# Designing a helical minibinder against a bacterial VRR-NUC domain-containing protein

A tryptophan marks this site on a bacterial VRR-NUC domain-containing protein. It sits in a loop beside a hydrophobic patch of strand and helix.

Target sequence: MREREIEQKLVSEVKRRGGICPKWVSPGFDGMPDRLVFLPGRHFGMVEVKAPGEKPRALQASRHRLLKKLGFPTYILDGVEQIGGILDEIQST

Starting binder, 86 residues: MSLLTKLLNAVFKELKKLFGDEEEALKIFLEILKELASKDEEKMEKFYEKIKKKAKKKKPDDEVNDETLKIIKGIMKKLLAIMKQI

Folding the sequences together gives this model.
Amino acid sequence: MREREIEQKLVSEVKRRGGICPKWVSPGFDGMPDRLVFLPGRHFGMVEVKAPGEKPRALQASRHRLLKKLGFPTYILDGVEQIGGILDEIQST
Amino acid sequence: MSLLTKLLNAVFKELKKLFGDEEEALKIFLEILKELASKDEEKMEKFYEKIKKKAKKKKPDDEVNDETLKIIKGIMKKLLAIMKQI
């Protein structure tokens, strides 16, 4: 399955749960997760979508560590089977 | 590019101008996103005042800071309005 297909399924499931999943490109701050997830109940998370088996680039991994250190939930999504669990976890925060 | 995304980029740019430190601007930007998820106008107003206080500690008298703060306030209000419609 292609990265774009996984991304489309993420957006659809977020919408089904009553949320929004905007794409945000960070001008001048590369490597940030490019999908923001807002879910009902005041929940927020950031998702990096990858093709199956693809790993984050070095800069992306560094950004994920920084974001987690700052207390912001970040996730790597590389399979549609992960979507439900990621969104459940965002909603439990 | 959606209006939401344009406003997110704009507020991040203004935060970078205001603080001059990219990591500090990022932290404040992400706190705005967290506050947006609450859809709570009072919390957003309180957080704007924290931004203003923090900026004034770094540069107590700066005409550029006052205009930049007004722009940030305006963008935060627009972002909240969009989030409430969704």
């Amino acid at each position: 399955m292609r990265e774009r297909e996984i991304e489309q399924k993420l957006v659809s499931e977020v919408k089904r749960r009553g949320g929004i999943c905007p794409k945000w490109v960070s001008p001048g701050f590369d490597g940030m997760p490019d999908r923001l997830v807002f879910l009902p109940g005041r929940h927020f998370g950031m998702v990096e979508v990858k093709a199956p088996g693809e790993k984050p680039r070095a800069l992306q991994a560094s950004r994920h560590r920084l974001l987690k250190k700052l207390g912001f939930p970040t996730y790597i999504l590389d399979g549609v089977e992960q979507i439900g669990g990621i969104l459940d976890e965002i909603q439990s925060t | 590019m959606s209006l939401l995304t344009k406003l997110l980029n704009a507020v991040f740019k203004e935060l970078k101008k205001l603080f001059g430190d990219e990591e500090e601007a990022l932290k404040i930007f992400l706190e705005i996103l967290k506050e947006l998820a609450s859809k709570d106008e009072e919390k957003m107003e309180k957080f704007y005042e924290k931004i203003k206080k923090k900026a004034k500690k770094k540069k107590p008298d700066d005409e550029v800071n006052d205009e930049t703060l007004k722009i940030i306030k305006g963008i935060m209000k627009k972002l909240l309005a969009i989030m409430k419609q969704i």

Initially, binder helix 1 follows the loop carrying that tryptophan, target W24. Helix 2 crosses the patch toward target R42, and helix 4 reaches target I20 and F38. All structures and outcomes here are predictions from models, untested by experiment. Each variant is built from and compared with the best design so far, called the parent.

## 1. L4V and E31Y

With L4V and E31Y, computed binding goes down. Position 4 in helix 1 still meets target P22, and position 31 in helix 2 still meets target F72. Binder L8 loses target W24, a possible cost that cannot be assigned to either mutation.

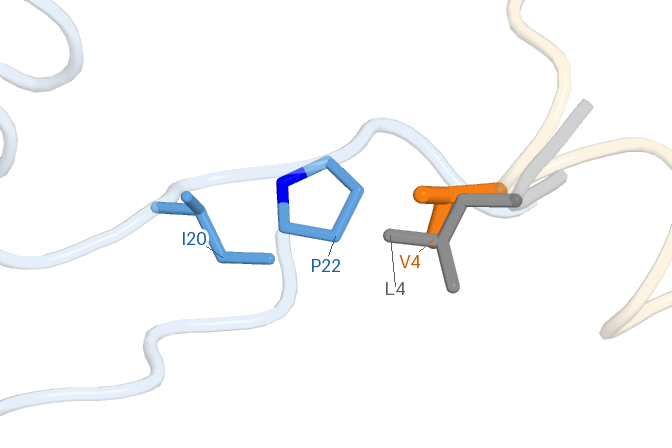
L4V beside target I20 and P22, with the old side chain gray, the new one orange and target residues blue. These views use one predicted model apiece and draw its polar contacts as dashes; the text follows the consensus of the predictions, so the two can differ.

## 2. L8I and L33M

The pair L8I and L33M is predicted to be helpful and is carried forward. In helix 1, position 8 moves from target W24 to target L36. In helix 2, position 33 trades target L36 for F38 and keeps F44. Branched isoleucine and flexible methionine may share this strand surface better than the leucines.

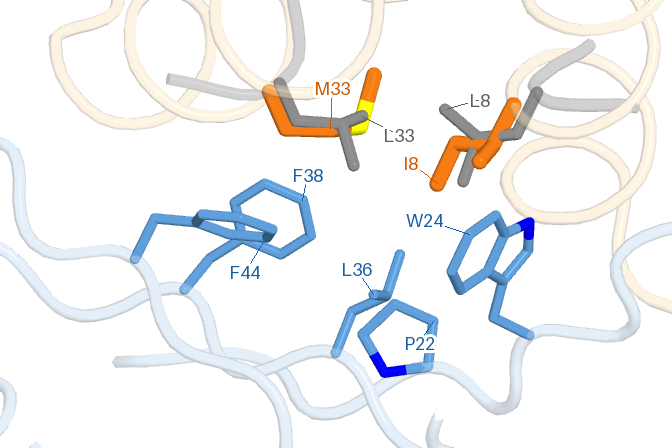
L33M and L8I among target P22, W24, L36, F38 and F44.

## 3. E31Q and M83Y

Combining E31Q and M83Y scores far below the parent. No reliable binding position emerges. In the parent, E31 touches target F72 and M83 lies against target I20 and F38. A rigid tyrosine might fit poorly there, but its effect is not isolated.

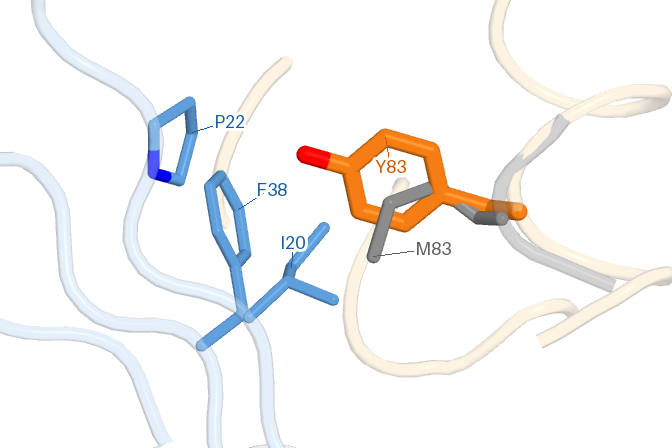
M83Y near target I20, P22 and F38.

## 4. L4I and K43E

L4I with K43E leaves computed binding about level, so the parent stays. Isoleucine only grazes target I20 and P22, where leucine rested. In helix 3, K43E removes a positive charge near target R42 but finds no steady partner. Binder N9 also loses its hydrogen bond to target W24, so gains and losses may cancel.

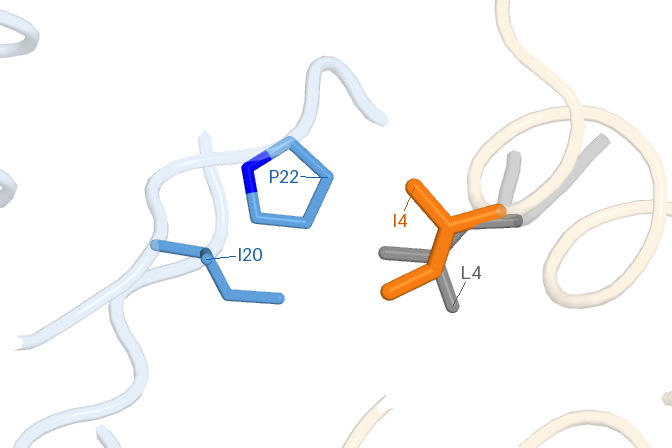
L4I next to target I20 and P22.

## 5. K16L and L26K

K16L and L26K send computed binding sharply down, and the binder cannot be placed with confidence. The parent's L26 nestles among target F29, M32, L66, L67 and L70, where burying a charge is probably costly. Leucine at 16 also cannot supply lysine's side-chain hydrogen bond to the target P27 backbone.

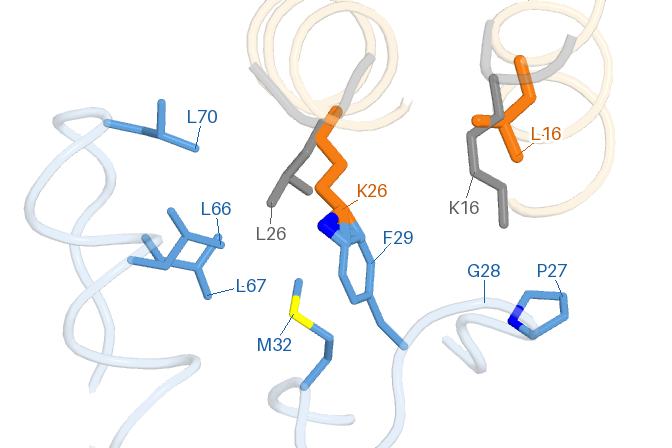
L26K and K16L with target P27, F29, M32, L66, L67 and L70.

## 6. N9V and F12E

The variant carrying N9V and F12E scores far above the parent and replaces it. In helix 1, V9 gives up hydrogen bonds to target W24 and V25 but still touches P27. Position 12 leaves target F29 and hydrogen-bonds to W24 and S26, while binder L26 gains contact with W24. A carboxylate plausibly suits the loop's indole NH and serine hydroxyl.

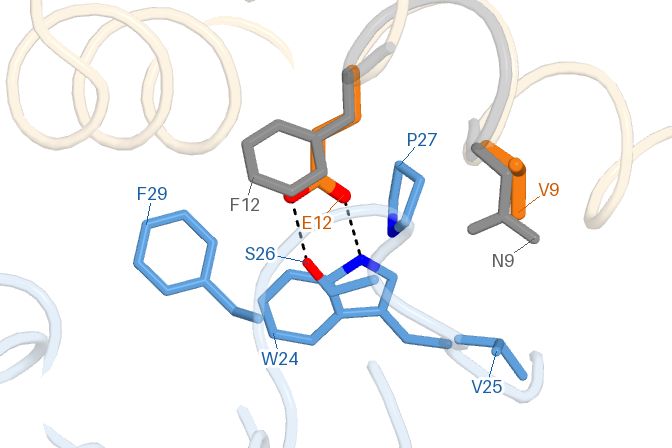
F12E and N9V along target W24, V25, S26, P27 and F29.

## 7. K13T and E23D

Together, K13T and E23D are predicted to be very harmful. In helix 1, T13 hardly reaches target P27, which lysine lay against. In helix 2, D23 loses glutamate's salt bridge to target K69 and most contact with L66 and L70. Both replacements may simply be too short.

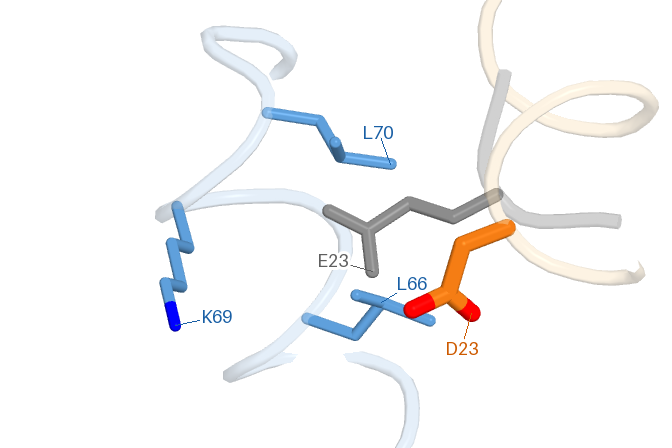
E23D facing target L66, K69 and L70.

## 8. K34E and M83W

With K34E and M83W, computed binding goes down steeply. W83 keeps target I20 and F38, but position 34 in helix 2 loses target R42 and F44, retaining F72. Binder E35 and A37 lose their salt bridge and backbone hydrogen bond to R42. Although glutamate should complement arginine, local fit may outweigh charge.

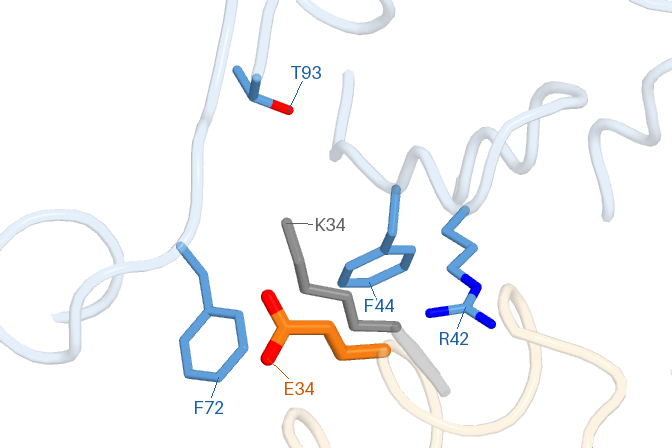
K34E near target R42, F44 and F72.

## 9. E12F and K34E

Pairing E12F with K34E scores far below the parent. The restored phenylalanine returns to target F29, giving up the hydrogen bonds to W24 and S26, and E34 again touches only target F72. This fits a preference for E12, though K34E could also explain the drop.

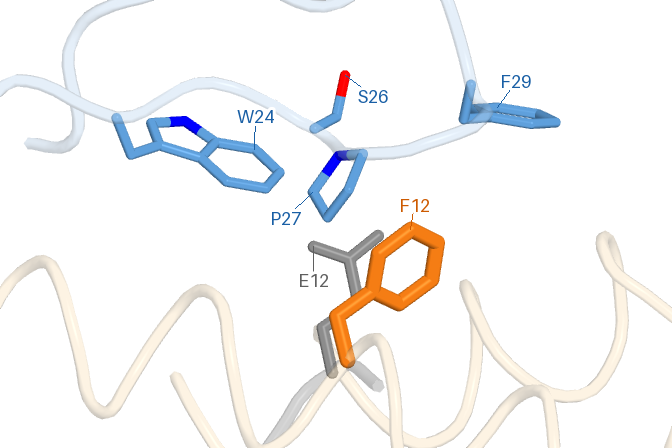
E12F beside target W24, S26, P27 and F29.

## 10. E12V and I86V

E12V plus I86V is predicted to be strongly harmful. The terminal V86 keeps isoleucine's contact with target I20. V12 touches target W24, P27 and F29, but its side chain cannot hydrogen-bond, suggesting that nonpolar contact is a poor substitute for glutamate here.

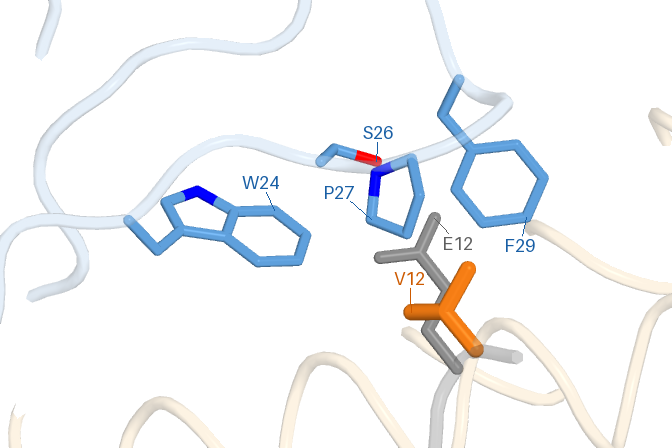
E12V with target W24, S26, P27 and F29.

## 11. E12R and A37R

Introducing E12R and A37R takes computed binding far down, leaving no dependable model of the complex. Arginine at 12 cannot accept hydrogen bonds as glutamate does. In helix 2, the parent's A37 bonds backbone to backbone with target R42, a close approach that a long side chain may obstruct.

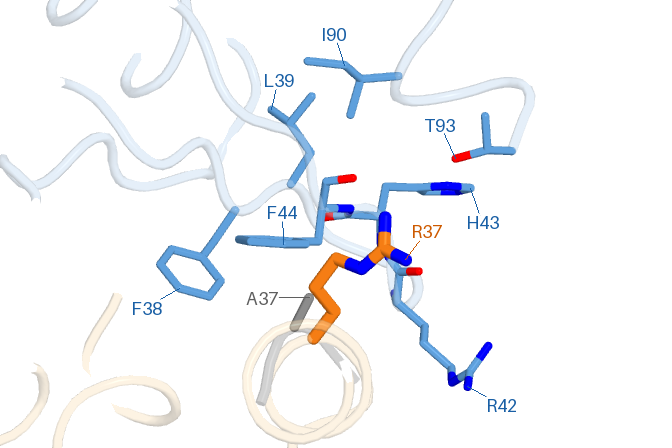
A37R, laid onto the parent's pose, near target F38, R42, H43 and F44.

## 12. L26F and K34F

The L26F and K34F variant scores far below the parent. Its placement is uncertain, so new contacts offer no explanation. Rings may crowd the space that L26 fills among target W24, F29, M32, L66 and L70, or disturb the fit of position 34 against target R42.

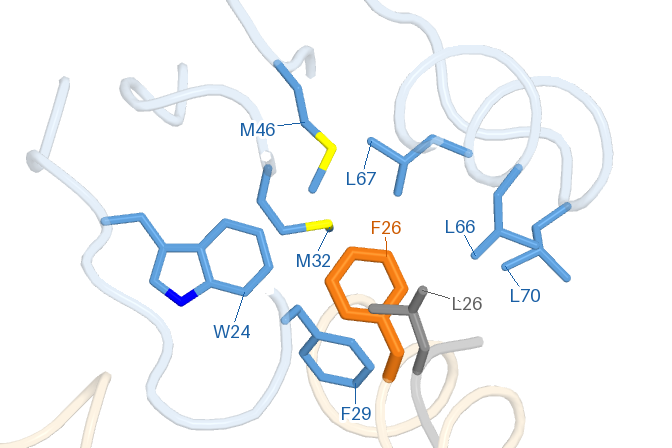
L26F amid target W24, F29, M32, L66 and L70.

## 13. T5S and K16I

With T5S and K16I, computed binding goes up, making this the new parent. Both helix 1 positions previously only skimmed the target loop. Now S5 hydrogen-bonds to the target K23 backbone, and I16 rests on the nonpolar ring of target P27. These gains apparently outweigh losses that include binder E23's salt bridge to target K69.

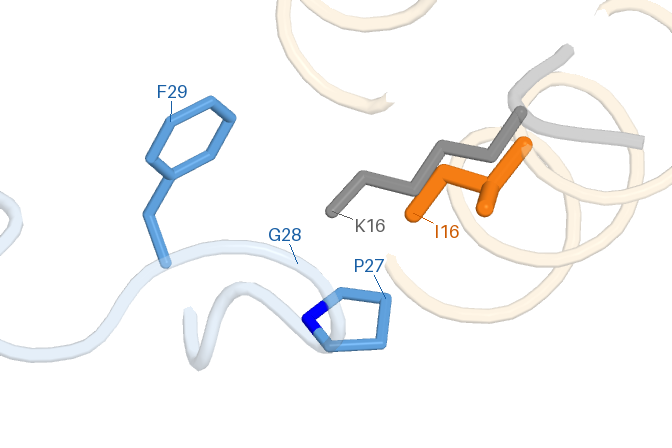
K16I beside target P27, G28 and F29.

## 14. I8N and A37D

I8N with A37D is predicted to be very harmful, and no convincing bound arrangement is found. Asparagine puts a polar group where I8 covered target P22 and L36. Aspartate adds bulk and charge where A37 fitted against target R42 and H43. Either could be responsible.

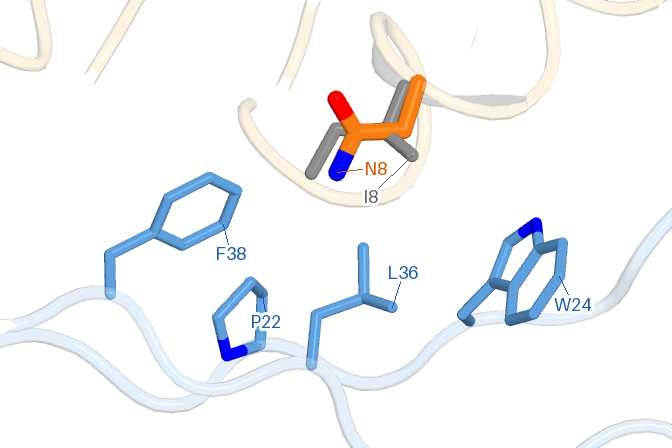
I8N, laid onto the parent's pose, with target P22, W24, L36 and F38.

## 15. M83A and I86Q

M83A and I86Q are predicted to be harmless but bring no clear gain, so the parent stands. A83 lets go of target I20 and F38, while Q86 still meets I20. Binder M33 gains target L36 and binder L36 gains target F38, perhaps compensating.

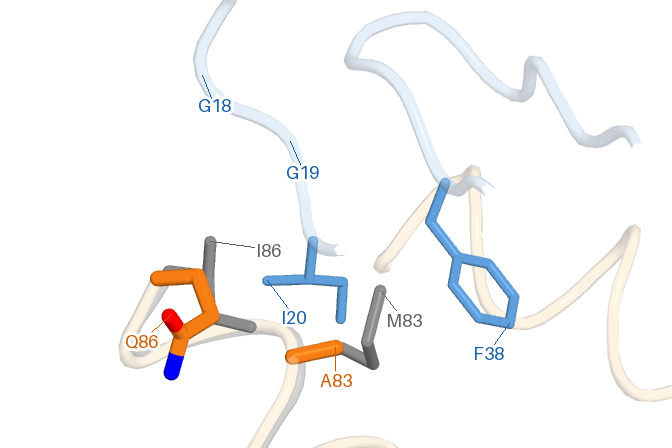
I86Q and M83A near target G18, I20 and F38.

## 16. K34M and A37Q

After K34M and A37Q, computed binding goes down markedly. Position 34 leaves target R42 for F44 and F72. Q37 touches target F38 and R42 but lacks alanine's backbone hydrogen bond. The added hydrophobic contact seems not to repay the disturbance at R42.

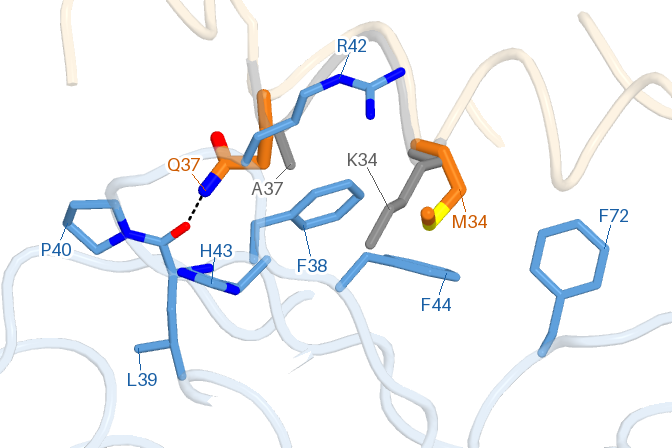
A37Q and K34M among target F38, R42, H43, F44 and F72.

## 17. L26V and E31Q

The combination of L26V and E31Q scores below the parent. Position 31 only brushes target F72 before and after. The shorter V26 keeps target W24 and F29 but loses M32, L66 and L70, making an underfilled pocket the likelier cause. Binder A37's backbone bond to target R42 also disappears.

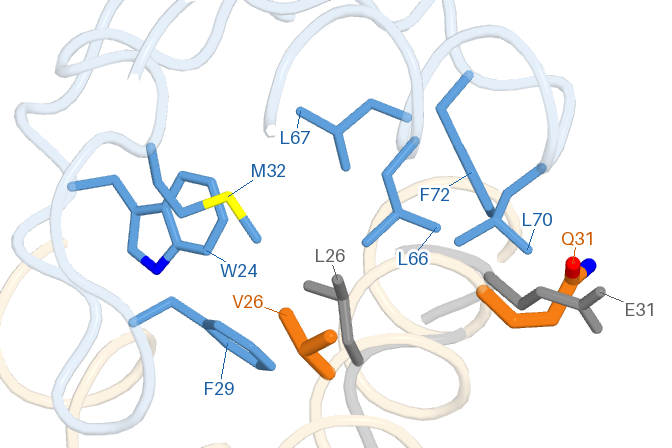
L26V and E31Q with target W24, F29, M32, L66, L70 and F72.

## 18. E22P, K43R and I86Q

E22P, K43R and I86Q are jointly predicted to be helpful and are kept. Binder P22 retains target F29 but loses G28, and proline may steady the start of helix 2. R43 now lies against target R42 despite their shared charge, while Q86 loosens contact with target I20. Binder L36 gains target F38. No single mutation can be credited.

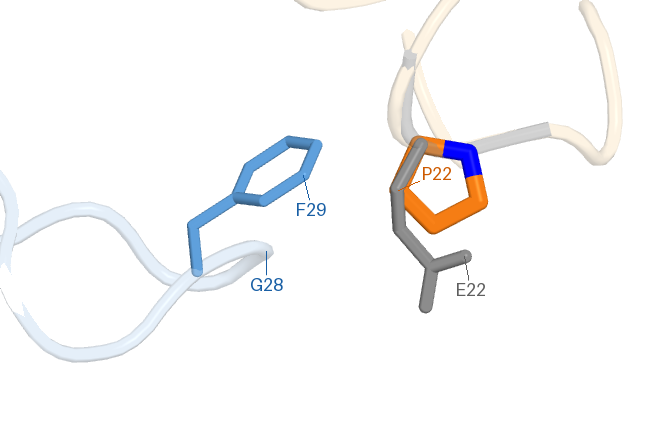
E22P next to target G28 and F29.

## The final design and what the target wants

Variant 18 is the best overall, scoring far above the start with a confidently predicted interface. It carries T5S, L8I, N9V, F12E, K16I, E22P, L33M, K43R and I86Q.

Final sequence: MSLLSKLIVAVEKELIKLFGDPEEALKIFLEIMKELASKDEERMEKFYEKIKKKAKKKKPDDEVNDETLKIIKGIMKKLLAIMKQQ

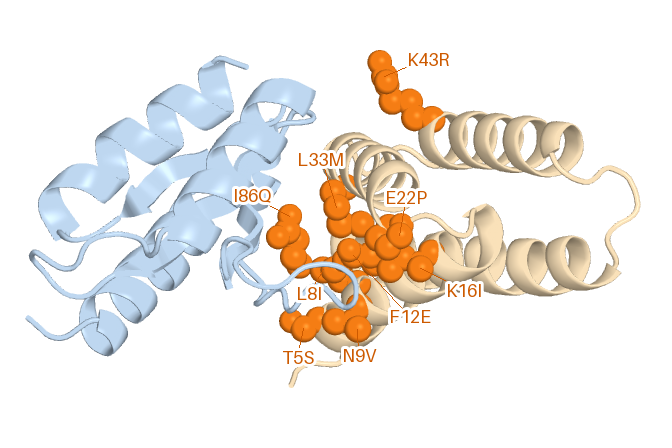
The whole final complex, with the target pale blue, the binder pale orange and side chains that differ from the start as orange spheres.

Because mutations come in groups, preferences at single positions are inferences. Along the target's W24 loop, the predictions favor glutamate at binder position 12, accepting hydrogen bonds from target W24 and S26. Variants replacing it with phenylalanine, valine or arginine all score far lower. Around it, binder S5 bonds to the target backbone, and nonpolar I8, V9 and I16 cover the loop's prolines.

On the hydrophobic patch, they favor leucine at binder position 26, accompanied by L30 and M33. Charged, aromatic or shorter side chains at 26 appear only in lower-scoring variants, as does shortening binder K13 and E23 together. Position 83 tolerates alanine, whereas both variants with a ring there fare badly.

At target R42, the predictions favor keeping binder K34 and a small A37, along with E35's salt bridge and the backbone hydrogen bond. They argue against enlarging position 37, or making 34 or 37 acidic merely because an arginine is nearby.